Nanobody replacements against an archaeal ribonuclease P protein

The target is ribonuclease P protein component 1, from Archaea.

Target sequence: MTGDNICSHELIGLGVRVIESTDAERIGLGGKVVDETRNLLVIEKDGKEKMVPKGECVFEFMIGDEKARVEGKKIVARPEQRVKRGK

Starting nanobody: EVQLVESGGGLVQPGGSLRLSCAASGGSISTSIMGWFRQAPGKEREFVAAIYASRGSTAYADSVKGRFTISADNSKNTAYLQMNSLKPEDTAVYYCAKDKSRSDYDWGQGTLVTVSS

Structure prediction before any mutation:
Amino acid sequence: MTGDNICSHELIGLGVRVIESTDAERIGLGGKVVDETRNLLVIEKDGKEKMVPKGECVFEFMIGDEKARVEGKKIVARPEQRVKRGK
Amino acid sequence: EVQLVESGGGLVQPGGSLRLSCAASGGSISTSIMGWFRQAPGKEREFVAAIYASRGSTAYADSVKGRFTISADNSKNTAYLQMNSLKPEDTAVYYCAKDKSRSDYDWGQGTLVTVSS
């Protein structure tokens, strides 16, 4: 799985870190993706959840043993091509 | 079917304040992420603010951080957007959104905010 394929990848459960943002306070925020809306990722670390707007961030995802740099604006409104329903 | 009804829009001078409300029916906001978006003429709808209603955590677009405050009153099934220090650039139709999926929201009808001297 590469950054080019991330739009179809299941993001929930992946390790993630914010590496660029319009709001400097977000840079370095990381953890596990636990939820996703059209415009937000919900990232959990140490039992605390934080929401970050995809369109204002660049993310680094851990996909297997590799890291993928993803501009968050490219994952706004990701297609609903699921084989199984979410929650 | 979830329905969202926005109110509180209007004409205000620069530097002024408005409070928008989003009354939800047909579904509870308390287990949802609620959001506000806005769309200026000729522009795409853009994210403004979100709140995880049961947990109180929030997110804001950088352009409104420090000026706008999102909140929720679960007992009234209503989300709010307090908008202070308004600028002409904030002129837009403001839409309430309730999370539905990673591709979509349930949307309200929108309420117009005009910031002009």

Residues are numbered sequentially along each chain, not by an antibody scheme. Every structure and binding verdict here is a computed prediction, not a measurement.

The starting binder lays CDR3 along target residues E36 to N39 and R78 to E80, and reaches target E10. CDR1 meets target T37 and M51, and CDR2 meets target E49 and M51. In the framework, F37 rests on target N39, F47 rests on target L40 and P53, and K65 forms salt bridges with target D23 and E25. This design is the first running best, and each mutant is built from the running best and compared with it.

Problem. In CDR3, S101 shares a backbone hydrogen bond with target R38, while Y105 lies against target T37, R38 and N39, hydrogen bonding to T37 and N39. Would S101T/Y105I be predicted to engage the target better than the running best?

Solution. No, the running best is predicted to bind better. The mutant has no reliable placement on the target. Isoleucine lacks tyrosine's ring and hydroxyl, which may matter, but the effects of the two replacements cannot be separated.

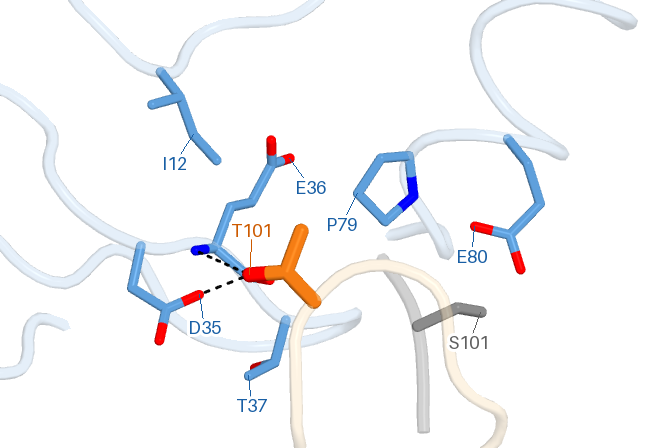
S101T near target E36, T37, P79 and E80, with the old side chain gray, the new one orange and target residues blue. The close-ups each come from a single predicted structure, whose polar contacts are dashed; some don't hold up in repeat predictions, and the text doesn't count them.

Problem. R102 in CDR3 forms a salt bridge with target E10, leans on target E36 and R78, and makes hydrogen bonds involving the backbone along target R78 to E80. Does R102I weaken or strengthen the predicted association?

Solution. It weakens it greatly, and the modelled pose becomes uncertain. Isoleucine has neither the reach nor the charge to pair with target E10, a likely cause.

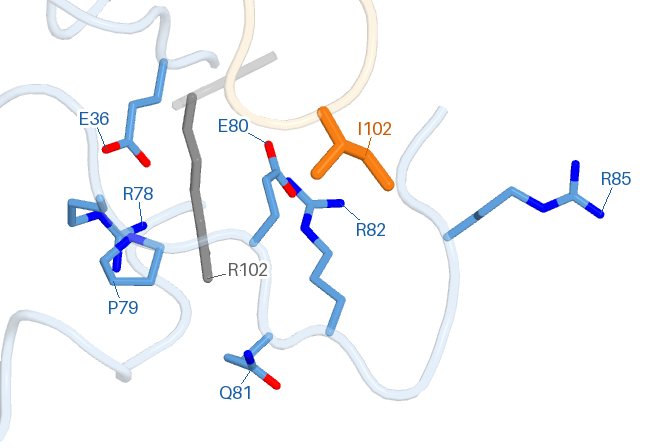
R102I overlaid on the earlier pose, near target E36 and R78 to R82.

Problem. D104 in CDR3 only grazes target R38. Is predicted binding lost with D104W?

Solution. Yes, it declines sharply, with no dependable pose. So faint an original contact does not explain why this design responds so strongly.

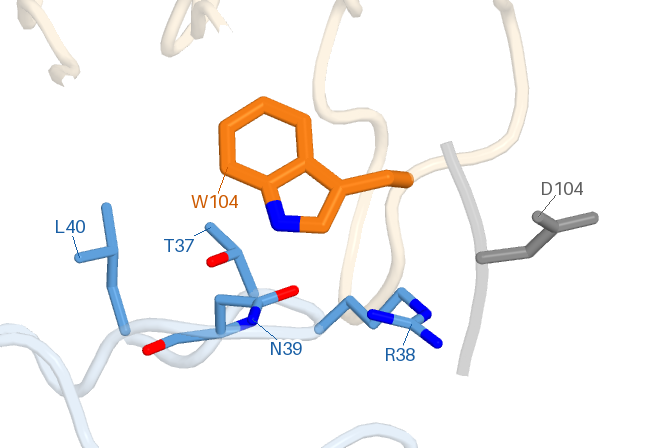
D104W overlaid on the earlier pose, near target T37 to L40.

Problem. S57 in CDR2 brushes target E49 and M51, and Y105 covers target T37 to N39. Is my colleague right that S57A/Y105R should bind more poorly than the running best?

Solution. Yes, predicted binding is far poorer, and the placement is unclear. Arginine removes the ring and brings positive charge near target R38. Either could hurt, as could losing the serine hydroxyl.

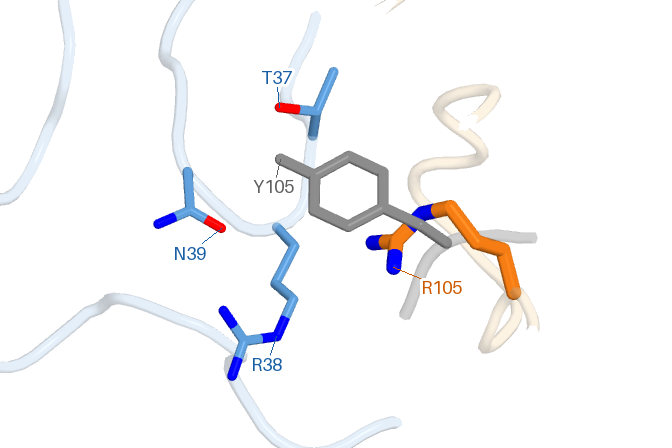
Y105R overlaid on the earlier pose, near target T37, R38 and N39.

Problem. S101 and Y105 both touch the target's T37 to N39 loop. In predicted binding, is S101T/Y105Q an improvement or a regression?

Solution. A large regression, without a trustworthy pose. Glutamine can hydrogen bond but offers no broad aromatic face. That may contribute, although S101T again shares the suspicion.

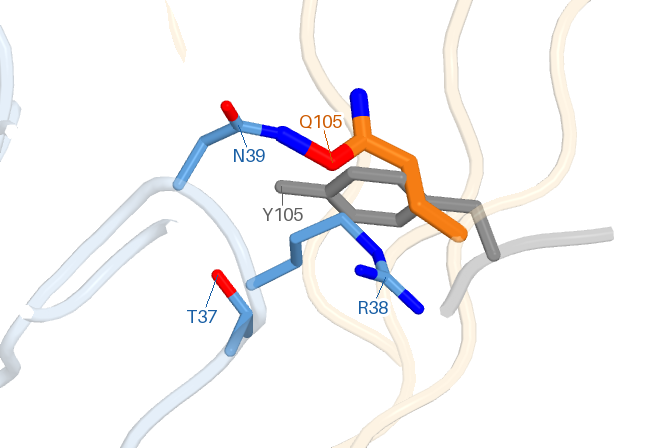
Y105Q near target T37, R38 and N39.

Problem. The ring of Y105 sits against target R38 and its neighbours. Would Y105E alone be preferred over the running best in the prediction?

Solution. No, the running best is predicted to bind better, and the mutant's position is unresolved. Glutamate could in principle pair with target R38, but that apparently does not replace tyrosine's fit against the loop.

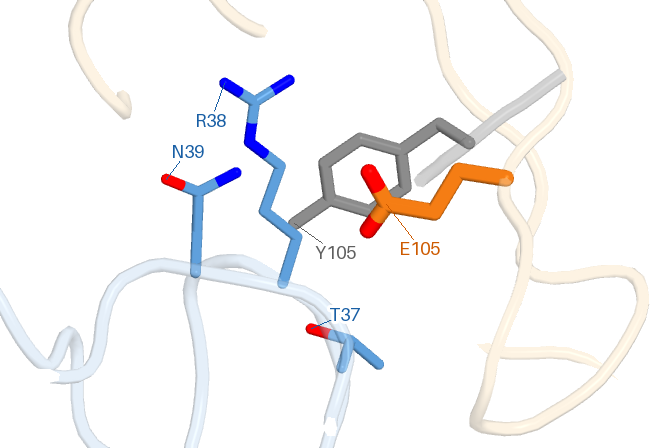
Y105E near target T37, R38 and N39.

Problem. I33 in CDR1 rests on target T37 and M51, and S103 in CDR3 rests on target E80. Does I33Y/S103T weaken or strengthen the modelled association?

Solution. It does neither, so the running best stays. Y33 still meets target T37 and M51, adds contact with V42 and D35, and hydrogen bonds to D35. T103 touches target A77. Elsewhere, binder A50 meets target L40 and binder R102 gains a backbone hydrogen bond with target R38, but binder Y52 loses target M51. The gains and losses may simply cancel.

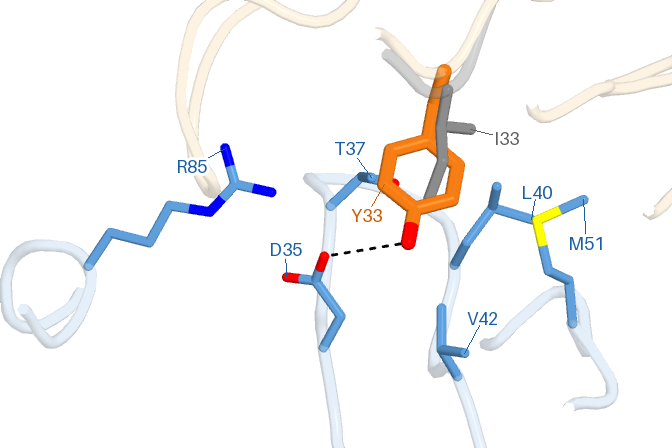
I33Y near target D35, T37, V42 and M51.

Problem. R102 reaches target E10 and runs alongside target R78 to E80. Is predicted binding lost with R102N?

Solution. Yes, it declines, and no pose is well supported. Asparagine is polar but short and neutral, so polarity alone seems a poor substitute for arginine.

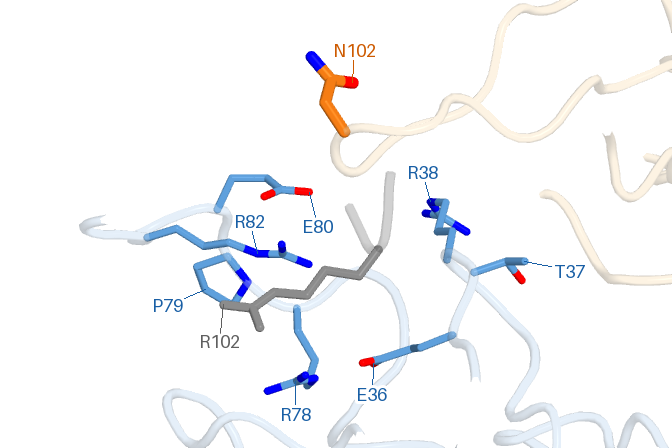
R102N overlaid on the earlier pose, near target E36 to R38 and R78 to E80.

Problem. Y52 and A59 in CDR2 both lie against target M51. My colleague expects Y52R/A59I to bind more poorly than the running best. Do the predictions agree?

Solution. Yes, they side with your colleague, and the mutant cannot be placed with confidence. A larger residue at 59 might crowd target M51, but this pair alone cannot show which replacement is responsible.

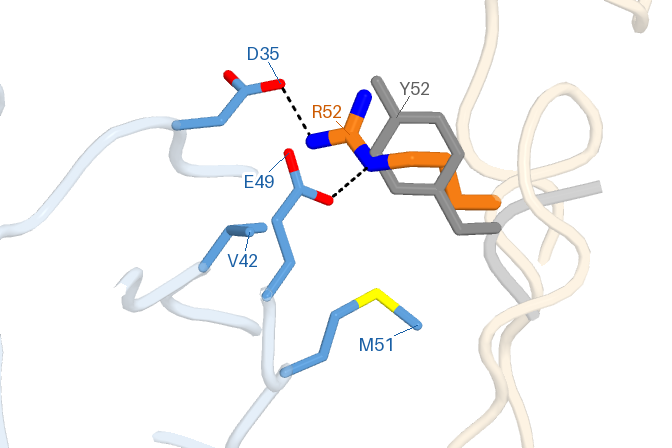
Y52R near target D35, V42, E49 and M51.

Problem. D104 skims target R38, and Y105 lines target T37 to N39. Is D104I/Y105N a predicted improvement or regression?

Solution. A regression, with an uncertain pose. Asparagine would cover much less of the loop than tyrosine, consistent with the other replacements at 105, though D104I may also contribute.

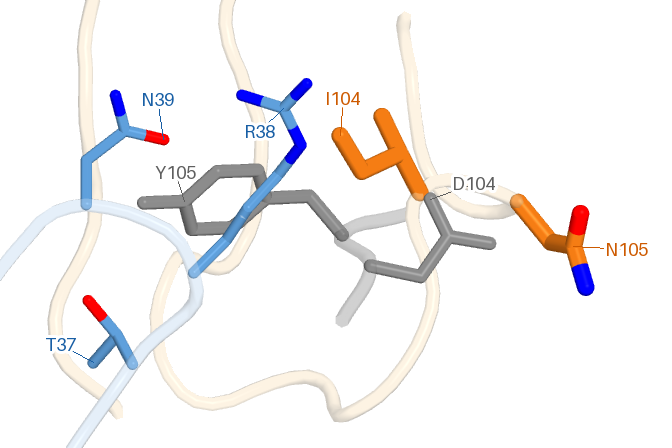
D104I/Y105N overlaid on the earlier pose, near target T37, R38 and N39.

Problem. S57 makes only light contact with target E49 and M51. Would S57Q be expected to engage the target better than the running best?

Solution. No, the running best is predicted to bind far better, and the mutant has no settled pose. The site may suit a small polar side chain, though the light contacts do not account for so large a drop.

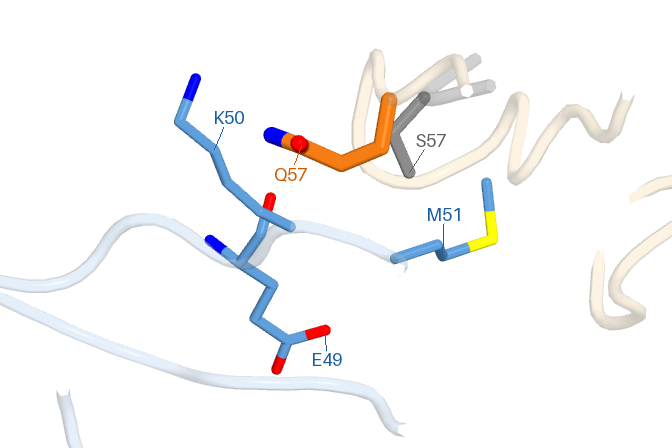
S57Q near target E49, K50 and M51.

Problem. D99 in CDR3 sits against target T37, and R102 pairs with target E10. Does D99V/R102Y weaken or strengthen the predicted association?

Solution. It weakens it greatly, leaving the placement in doubt. Tyrosine is large but cannot supply arginine's salt bridge. That is a plausible cause, with the share of D99V unknown.

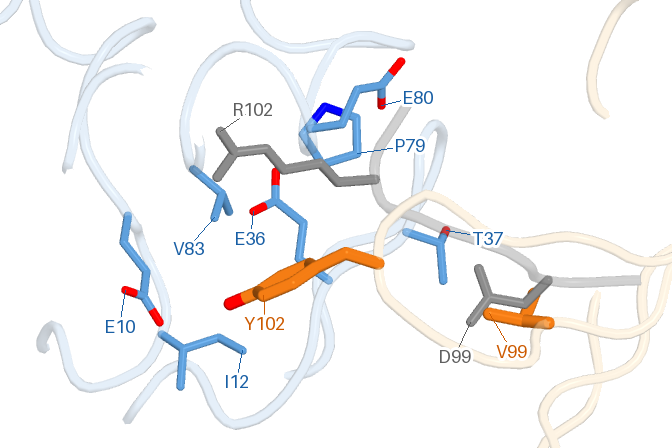
D99V/R102Y near target E10, E36, T37 and E80.

Problem. S57 lies at the edge of target E49 and M51, and D104 at the edge of target R38. Is predicted binding lost with S57Y/D104N?

Solution. Yes, it declines, and the pose is unreliable. Like glutamine, tyrosine may be too large for position 57, but D104N prevents a firm assignment.

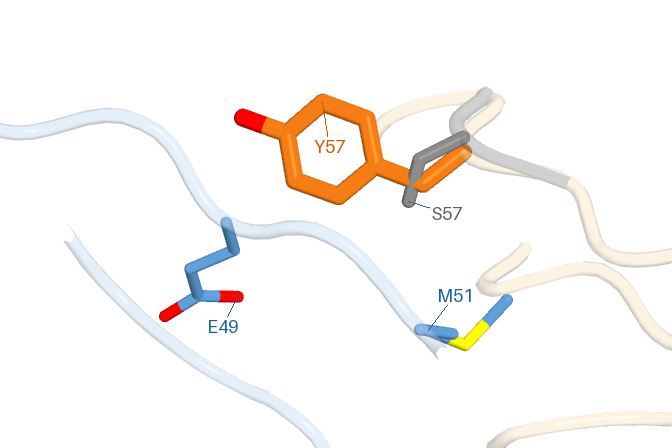
S57Y overlaid on the earlier pose, near target E49 and M51.

Problem. D99 touches target T37. Is it true, as my colleague thinks, that D99Y is predicted to bind more poorly than the running best?

Solution. Yes, far more poorly, with no clear placement. The small acidic side chain may help shape CDR3 against target T37 in a way that a bulky neutral ring cannot.

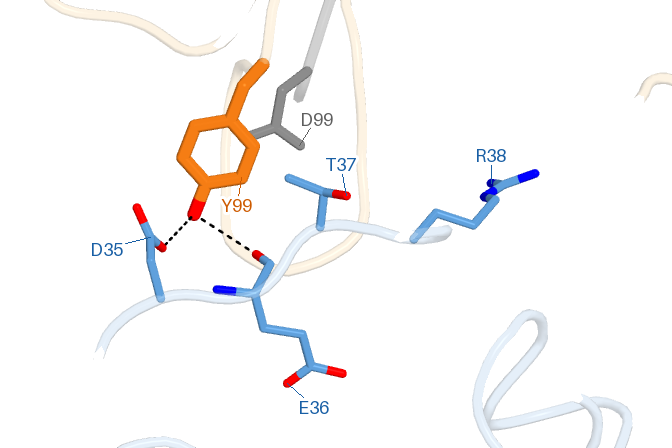
D99Y near target D35 to R38.

Problem. D99 contacts target T37, while R102 contacts target E10, E36 and R78 to E80. Is D99A/R102I a modelled improvement or regression?

Solution. A large regression, again without a credible pose. R102I alone does similar predicted damage, so this says little about D99A beyond its failure to compensate.

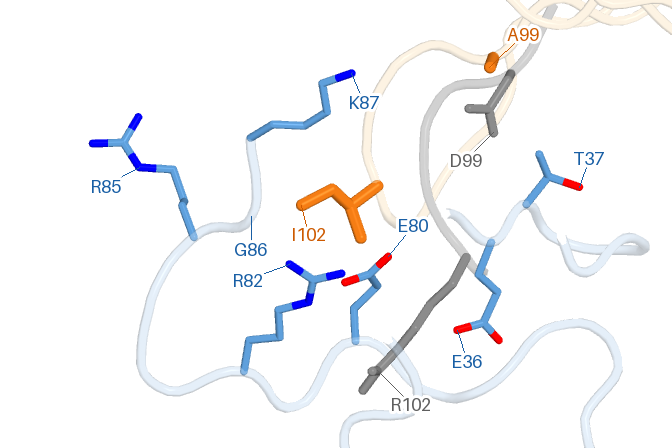
D99A/R102I overlaid on the earlier pose, near target E36, T37 and E80.

Problem. Binder I51 in CDR2 has only a glancing contact with target M51. Would the prediction prefer I51V over the running best?

Solution. Probably not. The running best seems to bind better in the model, though the verdict is tentative and the mutant's pose uncertain. The contacts offer no explanation.

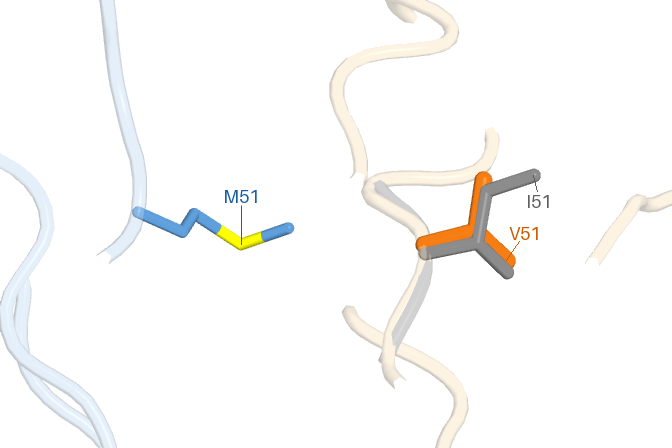
Binder I51V near target M51.

Problem. Y52 in CDR2 rests on target M51. Does Y52R alone weaken or strengthen the predicted association?

Solution. It strengthens it greatly, and this mutant becomes the running best. R52 forms salt bridges with target D35 and E49. Binder S57 now hydrogen bonds to target E49 and settles against E49 and M51, while binder Y105 loses its packing against target N39. A long, positive side chain probably exploits acidic residues that tyrosine leaves unused. The result also points to A59I as the liability in Y52R/A59I.

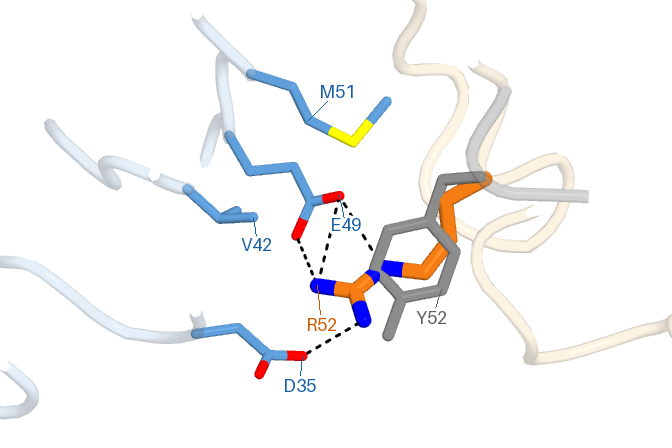
Y52R near target D35, V42, E49 and M51.

Problem. In the running best, now carrying R52, S103 grazes target R78 and E80, and D104 forms a salt bridge with target R38. Is predicted binding lost with S103E/D104W?

Solution. No, it is gained, and both replacements join the running best. E103 rests on target P79, hydrogen bonds to the backbone of target E80, and uses its own backbone to bond with target R38. W104 has no lasting target contact. Binder S101 gains a backbone hydrogen bond with target R38, and binder R102 gains one with target R78 as well as contact with E36. Binder Y105 loses its hydrogen bond to target T37.

A better-seated CDR3 may outweigh the lost salt bridge, but neither replacement can take the credit alone. D104W is very unfavorable in the starting design, so its effect seems to depend on context.

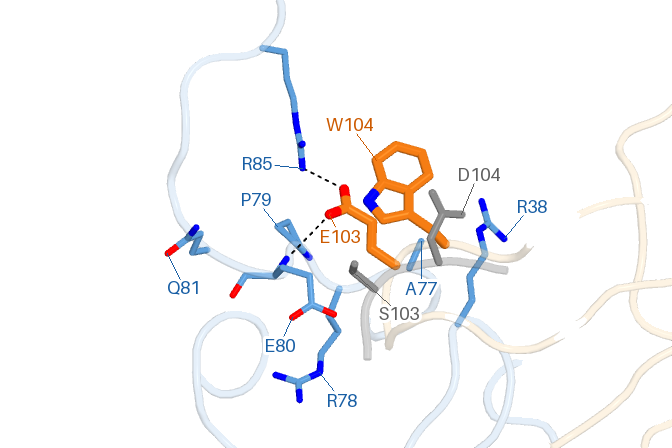
S103E/D104W near target R38 and A77 to Q81.

Problem. T58 in CDR2 brushes target M51. R102 pairs with target E10, lies against target E36, R78 and E80, and hydrogen bonds along target R78 to E80. Is my colleague right to expect poorer binding from T58I/R102P?

Solution. Yes, predicted binding is poorer, so the running best stays. I58 still only brushes target M51, and P102 is left with a backbone hydrogen bond to target R78. Binder S101 and E103 lose their bonds to target R38, and E103 leaves target P79. Proline lacks both the charge and the backbone NH, which probably unsettles CDR3, although T58I is not tested separately.

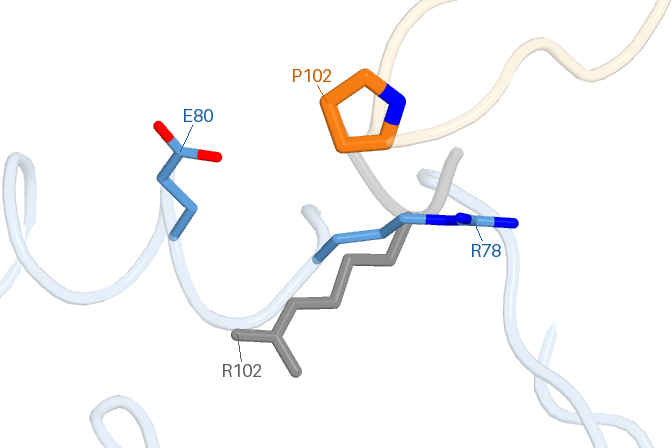
R102P near target R78 and E80, with the old binder overlaid on the new pose.

The best design overall is Y52R/S103E/D104W. It is predicted to bind far better than the start, with a confidently modelled interface.

Final nanobody: EVQLVESGGGLVQPGGSLRLSCAASGGSISTSIMGWFRQAPGKEREFVAAIRASRGSTAYADSVKGRFTISADNSKNTAYLQMNSLKPEDTAVYYCAKDKSREWYDWGQGTLVTVSS

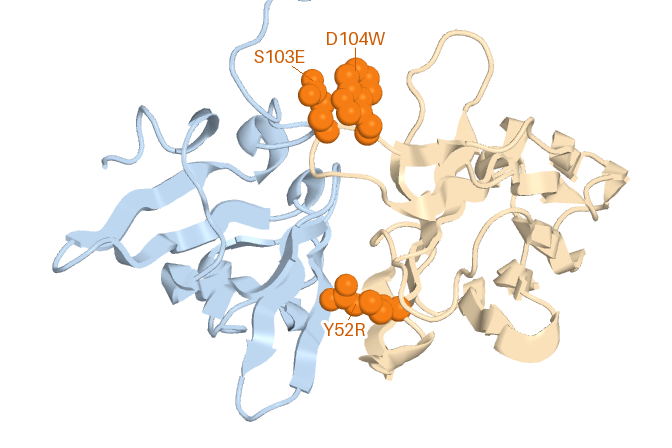
The final complex, with the target pale blue, the binder pale orange and side chains that differ from the start as orange spheres.

The predictions favor long, positive side chains facing this target's acidic residues. Binder R52 pairs with target D35 and E49, the clearest single gain, and binder R102 pairs with target E10. Binder R55 and K65 follow the same pattern, with target E44 and E49 and target D23 and E25 respectively, although neither is varied here.

In CDR3, the predictions favor tyrosine at 105 against target R38 and N39, aspartate at 99 beside target T37, and backbone hydrogen bonds from positions 101 to 103 to target R38 and R78. E103 and W104 are supported only as a pair, alongside R52. Around target M51, small residues are favored at binder positions 57 and 59, while position 33 accepts isoleucine or, together with S103T, tyrosine.

The predictions argue against removing the charge at 102 or the ring at 105, enlarging 57 or 59, and putting tyrosine at 99. They also caution against treating a lightly touching position as free to change, or dismissing a replacement because it fares poorly in one combination.